# Substitutions in a nanobody against a RelE/ParE family toxin

The target is a type II toxin-antitoxin system RelE/ParE family toxin from Alphaproteobacteria.

Target sequence: MIDEDRFRDQATLRAFLGERVRSLPETVARRAQNKLKLVYAANRLDDLAVPPGNRLEALRGDRRGRWSIRVNEQWRICFGWDGVRAVEIELVDYH

Starting nanobody, numbered sequentially along the chain: DVQLVESGGGLVQPGGSLRLSCAASESIDIFSPLAWYRQGPGEQRELVAVIVGEDLTEYADSVKGRFTISRDNAKNMVYLLMSNLRPEDTAVYYCNRSRNSPWGQGTQVTVSS

Predicted structure:
């Protein structure tokens, strides 16, 4: 079953479930959902380097210990890694 | 552990088509990536195509517009449809779940007159 506590906010959870999110354009919604499910399902951090378009990167500074992948040029999914799975998963507008 | 077996390779003329198959020993979570890689003579293994879920796909630039990755979850199959084949597509083709997973034996594709 879905562990909703792994998501940082309701908008991210709604995007994961395929529900409409006002701030998320429908042209990217399916891509975002697919990548959110990829992040949720991962049991190895290194596996998130594929597809290469994810451009998996470690975040720095105040966000050390967190990672991001790209949905497109504007949107990213940020998350922490607790050793076995992604946590505090968040869909973020990087415009 | 899921075992992946490649098949469908062969000898084909330039401009020809071929469909490769990747059979999984059991159901695969569709949100785990499945990818085709290839390795030509004396070359390093390169990513060719990736599918995540039903329709999130990425392709190497060298094959865009010519190759199509797809899946049939009912059959635990992933396919690579290769069209307009060129001699430089000659390689052993592998499917794999991640770079850290064991590689199968692959299937040879040879494009030659």

All structures and binding effects here are computed, and only experiments could confirm them.

## D29G+F31L+V50P

It is through D29G+F31L+V50P that the starting nanobody is modified, and its predicted affinity falls sharply. Beforehand, its CDR1 residue Asp29 grazes target Ala41, Phe31 rests against target Lys37, and Val50 in CDR2 meets the target's own Val50 and Pro51.

The mutant cannot be placed reliably on the target. Glycine may loosen CDR1, leucine lacks the aromatic face, and proline may distort the backbone, but these effects cannot be separated. The starting design remains the baseline.

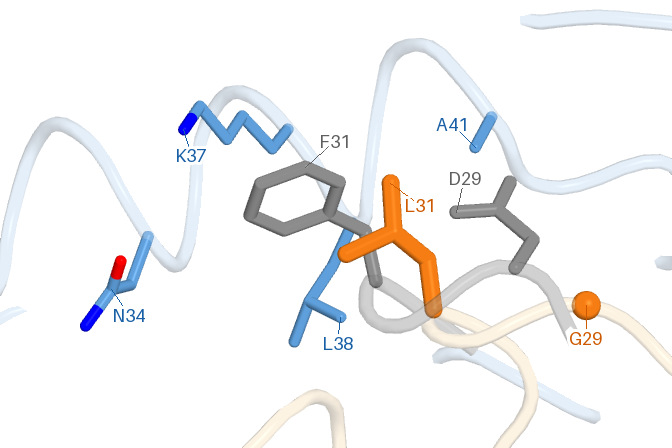
F31L and D29G near target Asn34, Lys37, Leu38 and Ala41, with old side chains gray, new ones orange and target residues blue. These views use one predicted model apiece and draw its polar contacts as dashes; the text follows the consensus of the predictions, so the two can differ.

## N100Q

With N100Q, the binder is predicted to hold the target less tightly. Asn100 in CDR3 lies against target Arg44, whereas the glutamine mutant has no dependable binding geometry. The amide is preserved, so the extra methylene may simply position it poorly. The baseline keeps Asn100.

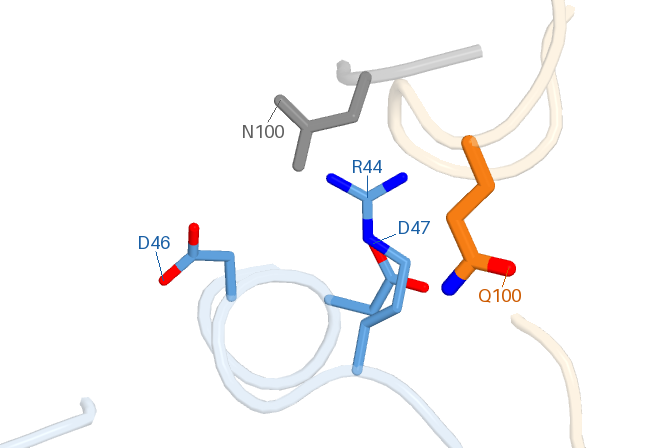
N100Q laid onto the earlier design's pose, beside target Arg44, Asp46 and Asp47.

## D55E+S98G

If D55E+S98G is made, the binder is expected to bind worse. Asp55 in CDR2 forms a salt bridge with target Arg30 and a hydrogen bond to target Asn34, while Ser98 in CDR3 hydrogen-bonds to target Asp47.

The new contacts are uncertain. Glutamate retains the charge but extends it farther, and glycine has no hydroxyl, so either could disturb a polar contact. Neither is kept.

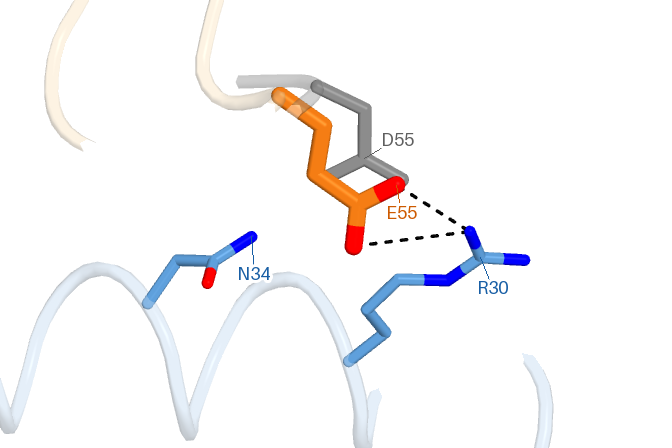
D55E with target Arg30 and Asn34.

## V50A

V50A modifies CDR2, and the binder's predicted affinity rises greatly. Valine at this position touches target Val50 and Pro51, while alanine touches only Pro51. Elsewhere, binder Pro33 gains contact with target Asp47, and binder Arg97 hydrogen-bonds to target Asn43, although it also nears the like-charged target Arg44. Binder Glu54 loses its salt bridge to target Arg30, and binder Asn100 leaves target Arg44.

These scattered changes suggest that a smaller side chain lets the nanobody settle differently against the target loop. Filling more space is not always an advantage. V50A becomes the baseline.

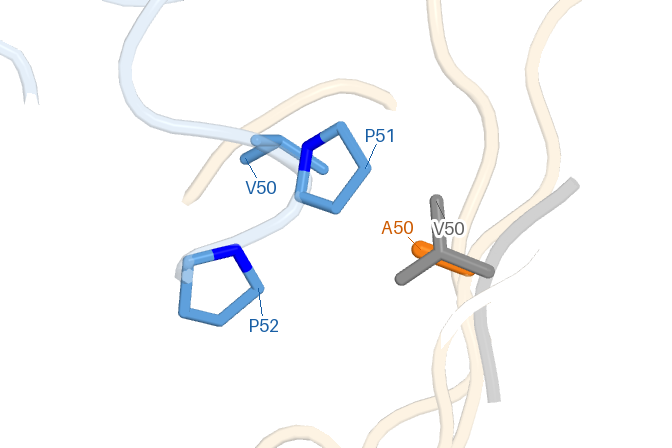
The binder's V50A beside target Val50, Pro51 and Pro52.

## V52R+E58L+R97H

With V52R+E58L+R97H, modelled binding is far weaker. In the baseline's CDR2, Val52 sits against target Leu38 and Pro51, and Glu58 touches target Pro51 and hydrogen-bonds to the backbone of target Gly53. Arg97 in CDR3 bonds to target Asn43 and forms a salt bridge with target Asp47.

No trustworthy arrangement emerges for the mutant. Plausibly, it suffers from putting a large charge on a nonpolar patch while giving up polar partners. The baseline is unchanged.

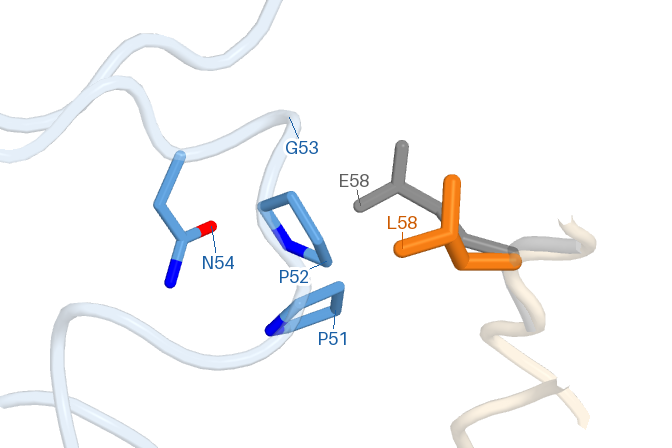
E58L laid onto the earlier design's pose, with target Pro51, Pro52, Gly53 and Asn54.

## F31Q+V52F+R97N

If F31Q+V52F+R97N is made, the binder is predicted to bind much worse. Binder Phe31 had rested on target Asn34 and Lys37, Val52 on target Leu38 and Pro51, and Arg97 had paired with target Asp47.

The mutant's placement is unresolved. Phenylalanine keeps position 52 hydrophobic but may be too bulky, while the other substitutions remove a ring and a charge. All three are discarded.

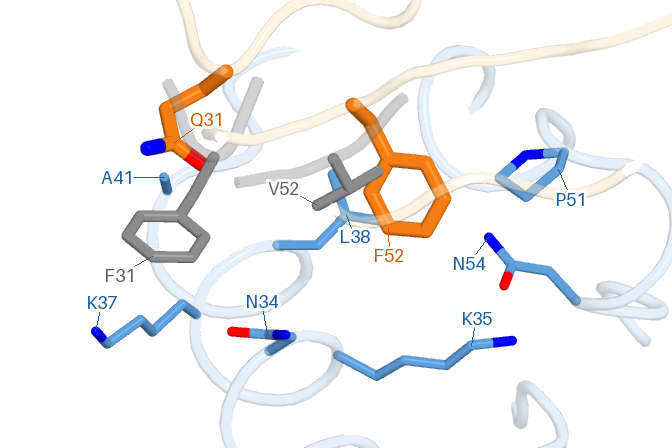
V52F and F31Q among target residues including Asn34, Lys37, Leu38 and Pro51.

## L34M+N100R

Through L34M+N100R, the binder's computed affinity falls steeply. Leu34 in CDR1 has no lasting target contact, and Asn100 in CDR3 hydrogen-bonds to target Asp46 in this baseline. Arginine might break that bond, or methionine might alter the nanobody's internal packing, but without a credible model of the complex the cause stays open. The baseline still carries only V50A.

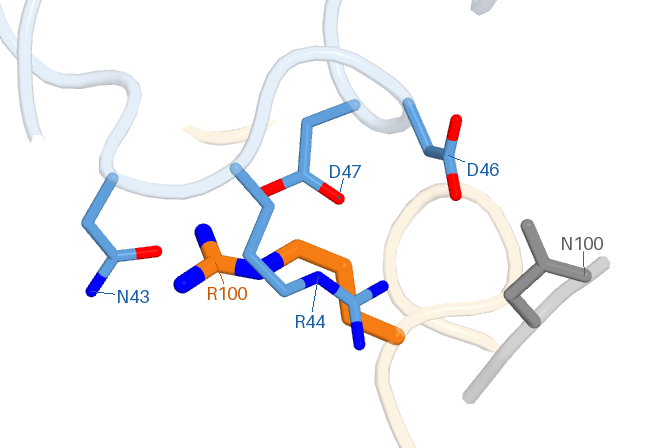
N100R laid onto the earlier design's pose, near target Asn43, Arg44, Asp46 and Asp47.

## F31Y+S32L+S101E

With F31Y+S32L+S101E, the binder is predicted to grip the target more tightly. In CDR1, Tyr31 keeps the contact with target Lys37, though not Asn34. Ser32 had no stable partner, whereas Leu32 reaches target Ala41 and Asp47. In CDR3, Glu101 turns serine's hydrogen bond with target Arg44 into a salt bridge.

Binder Arg97 loses its bonds to target Asn43 and Asp47, but also escapes the positive charge of Arg44. The added packing and better charge pairing may outweigh the losses. All three substitutions join the baseline.

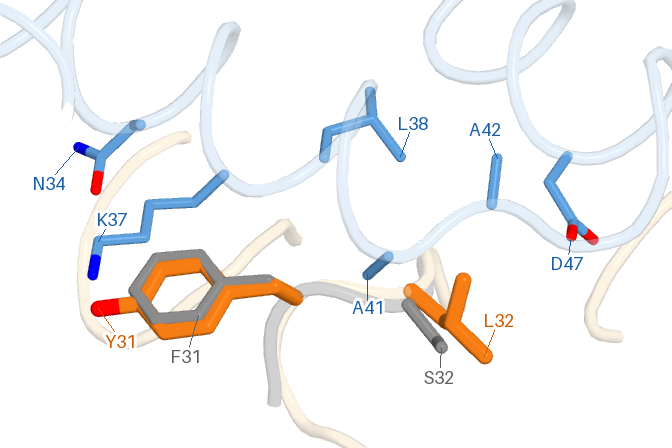
F31Y and S32L with target residues including Lys37, Ala41 and Asp47.

## L34M

If L34M is made alone, the binder is expected to bind about equally well. Neither leucine nor methionine at this CDR1 position holds a contact with the target. This hints that methionine alone did not cause the drop with L34M+N100R, although the baseline has since changed. Leu34 stays.

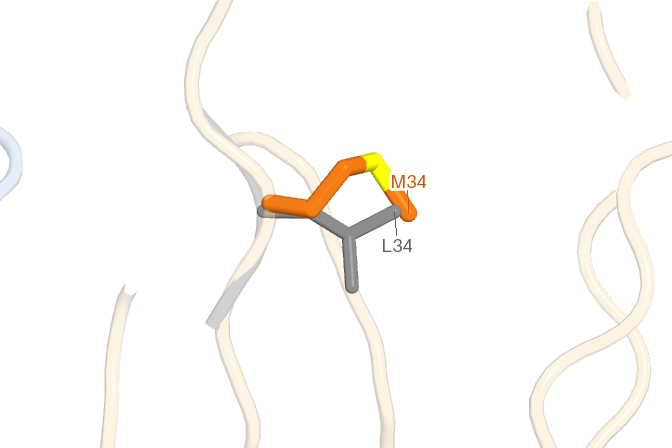
L34M, with no target residue close enough to be drawn.

## Y31S+R97Y

It is through Y31S+R97Y that the binder is next altered, and its predicted affinity falls. Ser31 still touches target Lys37, but offers less surface than tyrosine. Binder Arg97 had only brushed target Val50, and Tyr97 finds no regular partner.

Binder Ser98 and Arg99 gain contacts with target Asp47 and Val50, respectively. However, binder Pro33, Asn100 and Glu101 lose theirs with target Asp47, Asp46 and Arg44. The cost may come from the missing ring at position 31 or from this rearrangement. The mutant is set aside.

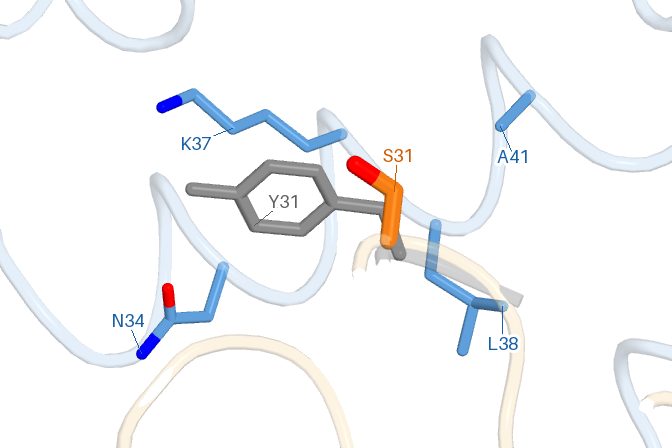
Y31S near target Asn34, Lys37, Leu38 and Ala41.

## Y31F+L32A

With Y31F+L32A, the modelled binder holds on far less tightly. Phe31 keeps the contact with target Lys37 and adds Asn34, but Ala32 loses leucine's contacts with target Ala41 and Asp47. Neighboring binder Pro33 also parts from Asp47.

Shortening Leu32 is the likelier cause, although the simultaneous loss of the tyrosine hydroxyl prevents a firm assignment. The baseline retains Tyr31 and Leu32.

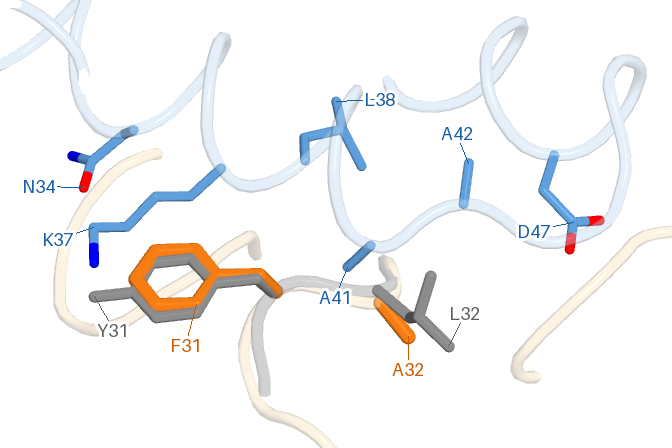
Y31F and L32A with target residues including Asn34, Lys37, Ala41 and Asp47.

## E54D+N100R

If E54D+N100R is made, the binder is predicted to bind better. Position 54 in CDR2 has no persistent target contact with either acid. Arg100 trades asparagine's contact with target Asp46 for a hydrogen bond to target Asn43 and a salt bridge with target Asp47, and lies along target Arg44 despite their shared charge.

Binder Ser98 now bonds to target Asp47 and binder Arg99 meets target Val50, while binder Pro33 leaves Asp47 and Glu101 loses its salt bridge to Arg44. The new CDR3 network plausibly explains the gain, but E54D may contribute. Since N100R fared badly alongside L34M in an earlier baseline, any benefit seems to depend on the surrounding sequence. Both substitutions enter the baseline.

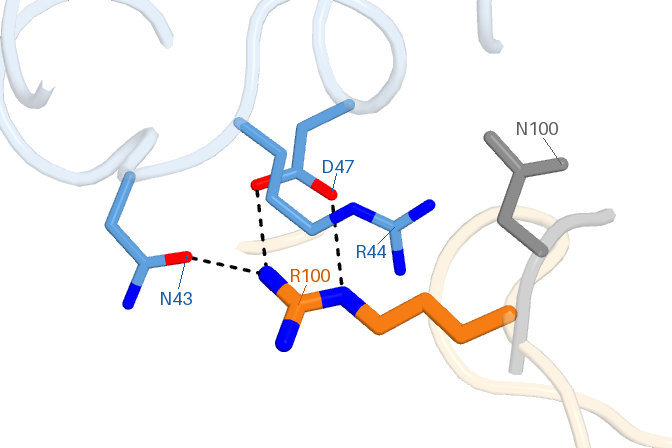
N100R with the old binder laid onto the new pose, beside target Asn43, Arg44 and Asp47.

## L32Y+L56A+R100K

Through L32Y+L56A+R100K, predicted affinity drops greatly. Leu56 in CDR2 had nestled against the helical target residues Arg31, Asn34 and Lys35. Binder Leu32 had met target Ala41 and Asp47, and Arg100 had linked target Asn43 and Asp47.

How this mutant would sit is unclear. Tyrosine may crowd its site, alanine offers little surface to the helix, and lysine cannot reproduce arginine's spread of hydrogen-bond donors. None is carried forward.

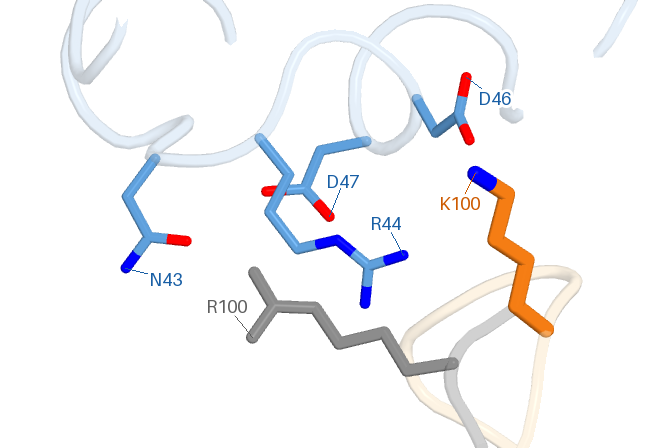
R100K laid onto the earlier design's pose, near target Asn43, Arg44, Asp46 and Asp47.

## D55Q

With D55Q, the binder is computed to bind less tightly. Asp55 in CDR2 pairs with target Arg30 and hydrogen-bonds to target Asn34, while the longer, neutral glutamine only skims Arg30. This single substitution supports a role for a short acid here, consistent with the earlier mutant containing D55E. The baseline keeps Asp55.

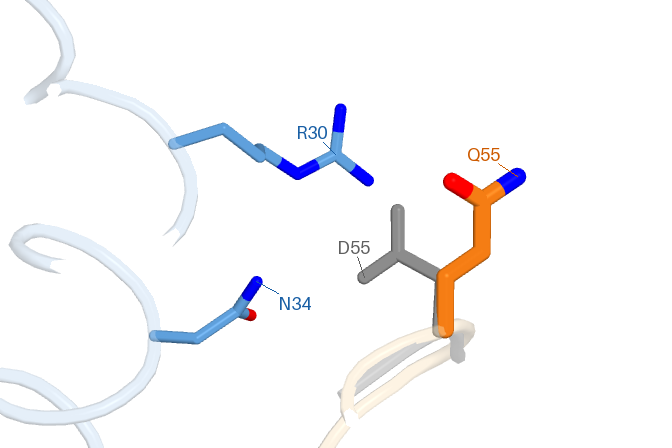
D55Q beside target Arg30 and Asn34.

## V52R+L56F

If V52R+L56F is made, the binder is expected to bind far worse. In the baseline's CDR2, Val52 touches target Leu38, and Leu56 lies against target Arg31, Asn34 and Lys35.

The mutant yields no convincing complex. Both replacements are larger, and arginine brings positive charge toward an already basic helix, so crowding and repulsion are possible causes. The baseline stands.

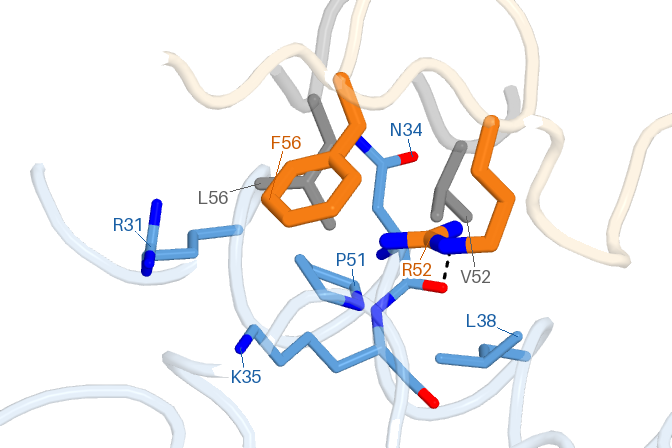
V52R and L56F with target Arg31, Asn34, Lys35, Leu38 and Pro51.

## Y31F+L32A+A50V

The binder is modified through Y31F+L32A+A50V, and its predicted affinity falls sharply. Phe31 touches target Asn34 as well as Lys37, and Ala32 again fails to reach target Ala41 and Asp47. The restored valine contacts target Val50 in addition to Pro51, and binder Val52 regains Pro51.

Meanwhile, binder Glu58 loses target Pro52, Ser98 loses its hydrogen bond to target Asp47, and Arg99 leaves target Val50. This fits the earlier preference for Ala50, though Y31F+L32A was already very costly without A50V. The mutant is not adopted.

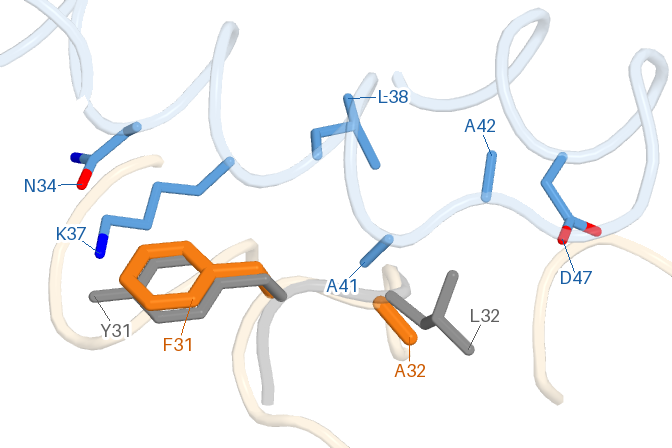
Y31F and L32A near target residues including Lys37, Ala41 and Asp47.

## The resulting design and what the target favors

The best design carries F31Y+S32L+V50A+E54D+N100R+S101E. Its interface is modelled with confidence, and it is predicted to bind far better than the starting nanobody.

Final sequence: DVQLVESGGGLVQPGGSLRLSCAASESIDIYLPLAWYRQGPGEQRELVAAIVGDDLTEYADSVKGRFTISRDNAKNMVYLLMSNLRPEDTAVYYCNRSRREPWGQGTQVTVSS

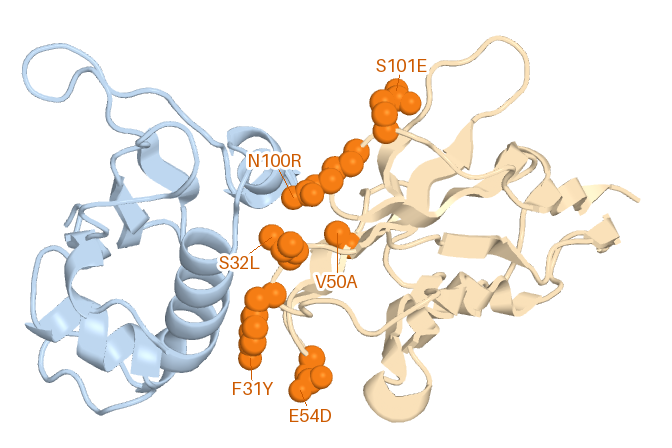
The whole final complex, with the target pale blue, the binder pale orange and side chains that differ from the start as orange spheres.

On the target's helical surface, the predictions favor an aromatic residue at binder position 31 against Lys37, and leucine at 32 reaching Ala41 and Asp47. Binder Pro33 and Val52 cover target Leu38, Leu56 lies against target Arg31, Asn34 and Lys35, and the short acid Asp55 engages target Arg30 and Asn34.

Around target Pro51 and Pro52, they favor a small alanine at binder position 50, accompanied by framework Leu47 and by Glu58, which bonds to the backbone of target Gly53. In CDR3, the favored arrangement has Ser98 and Arg100 offering polar bonds to target Asp47, Arg100 also reaching target Asn43, and Arg99 resting on target Val50. Binder Asp54 and Glu101 arrived with other substitutions and have no demonstrated benefit of their own.

The predictions argue most directly against restoring valine at binder position 50 or replacing Asp55 with glutamine. Combined mutants also caution against shrinking Leu32 or Leu56 and against placing a bulky or charged side chain at position 52.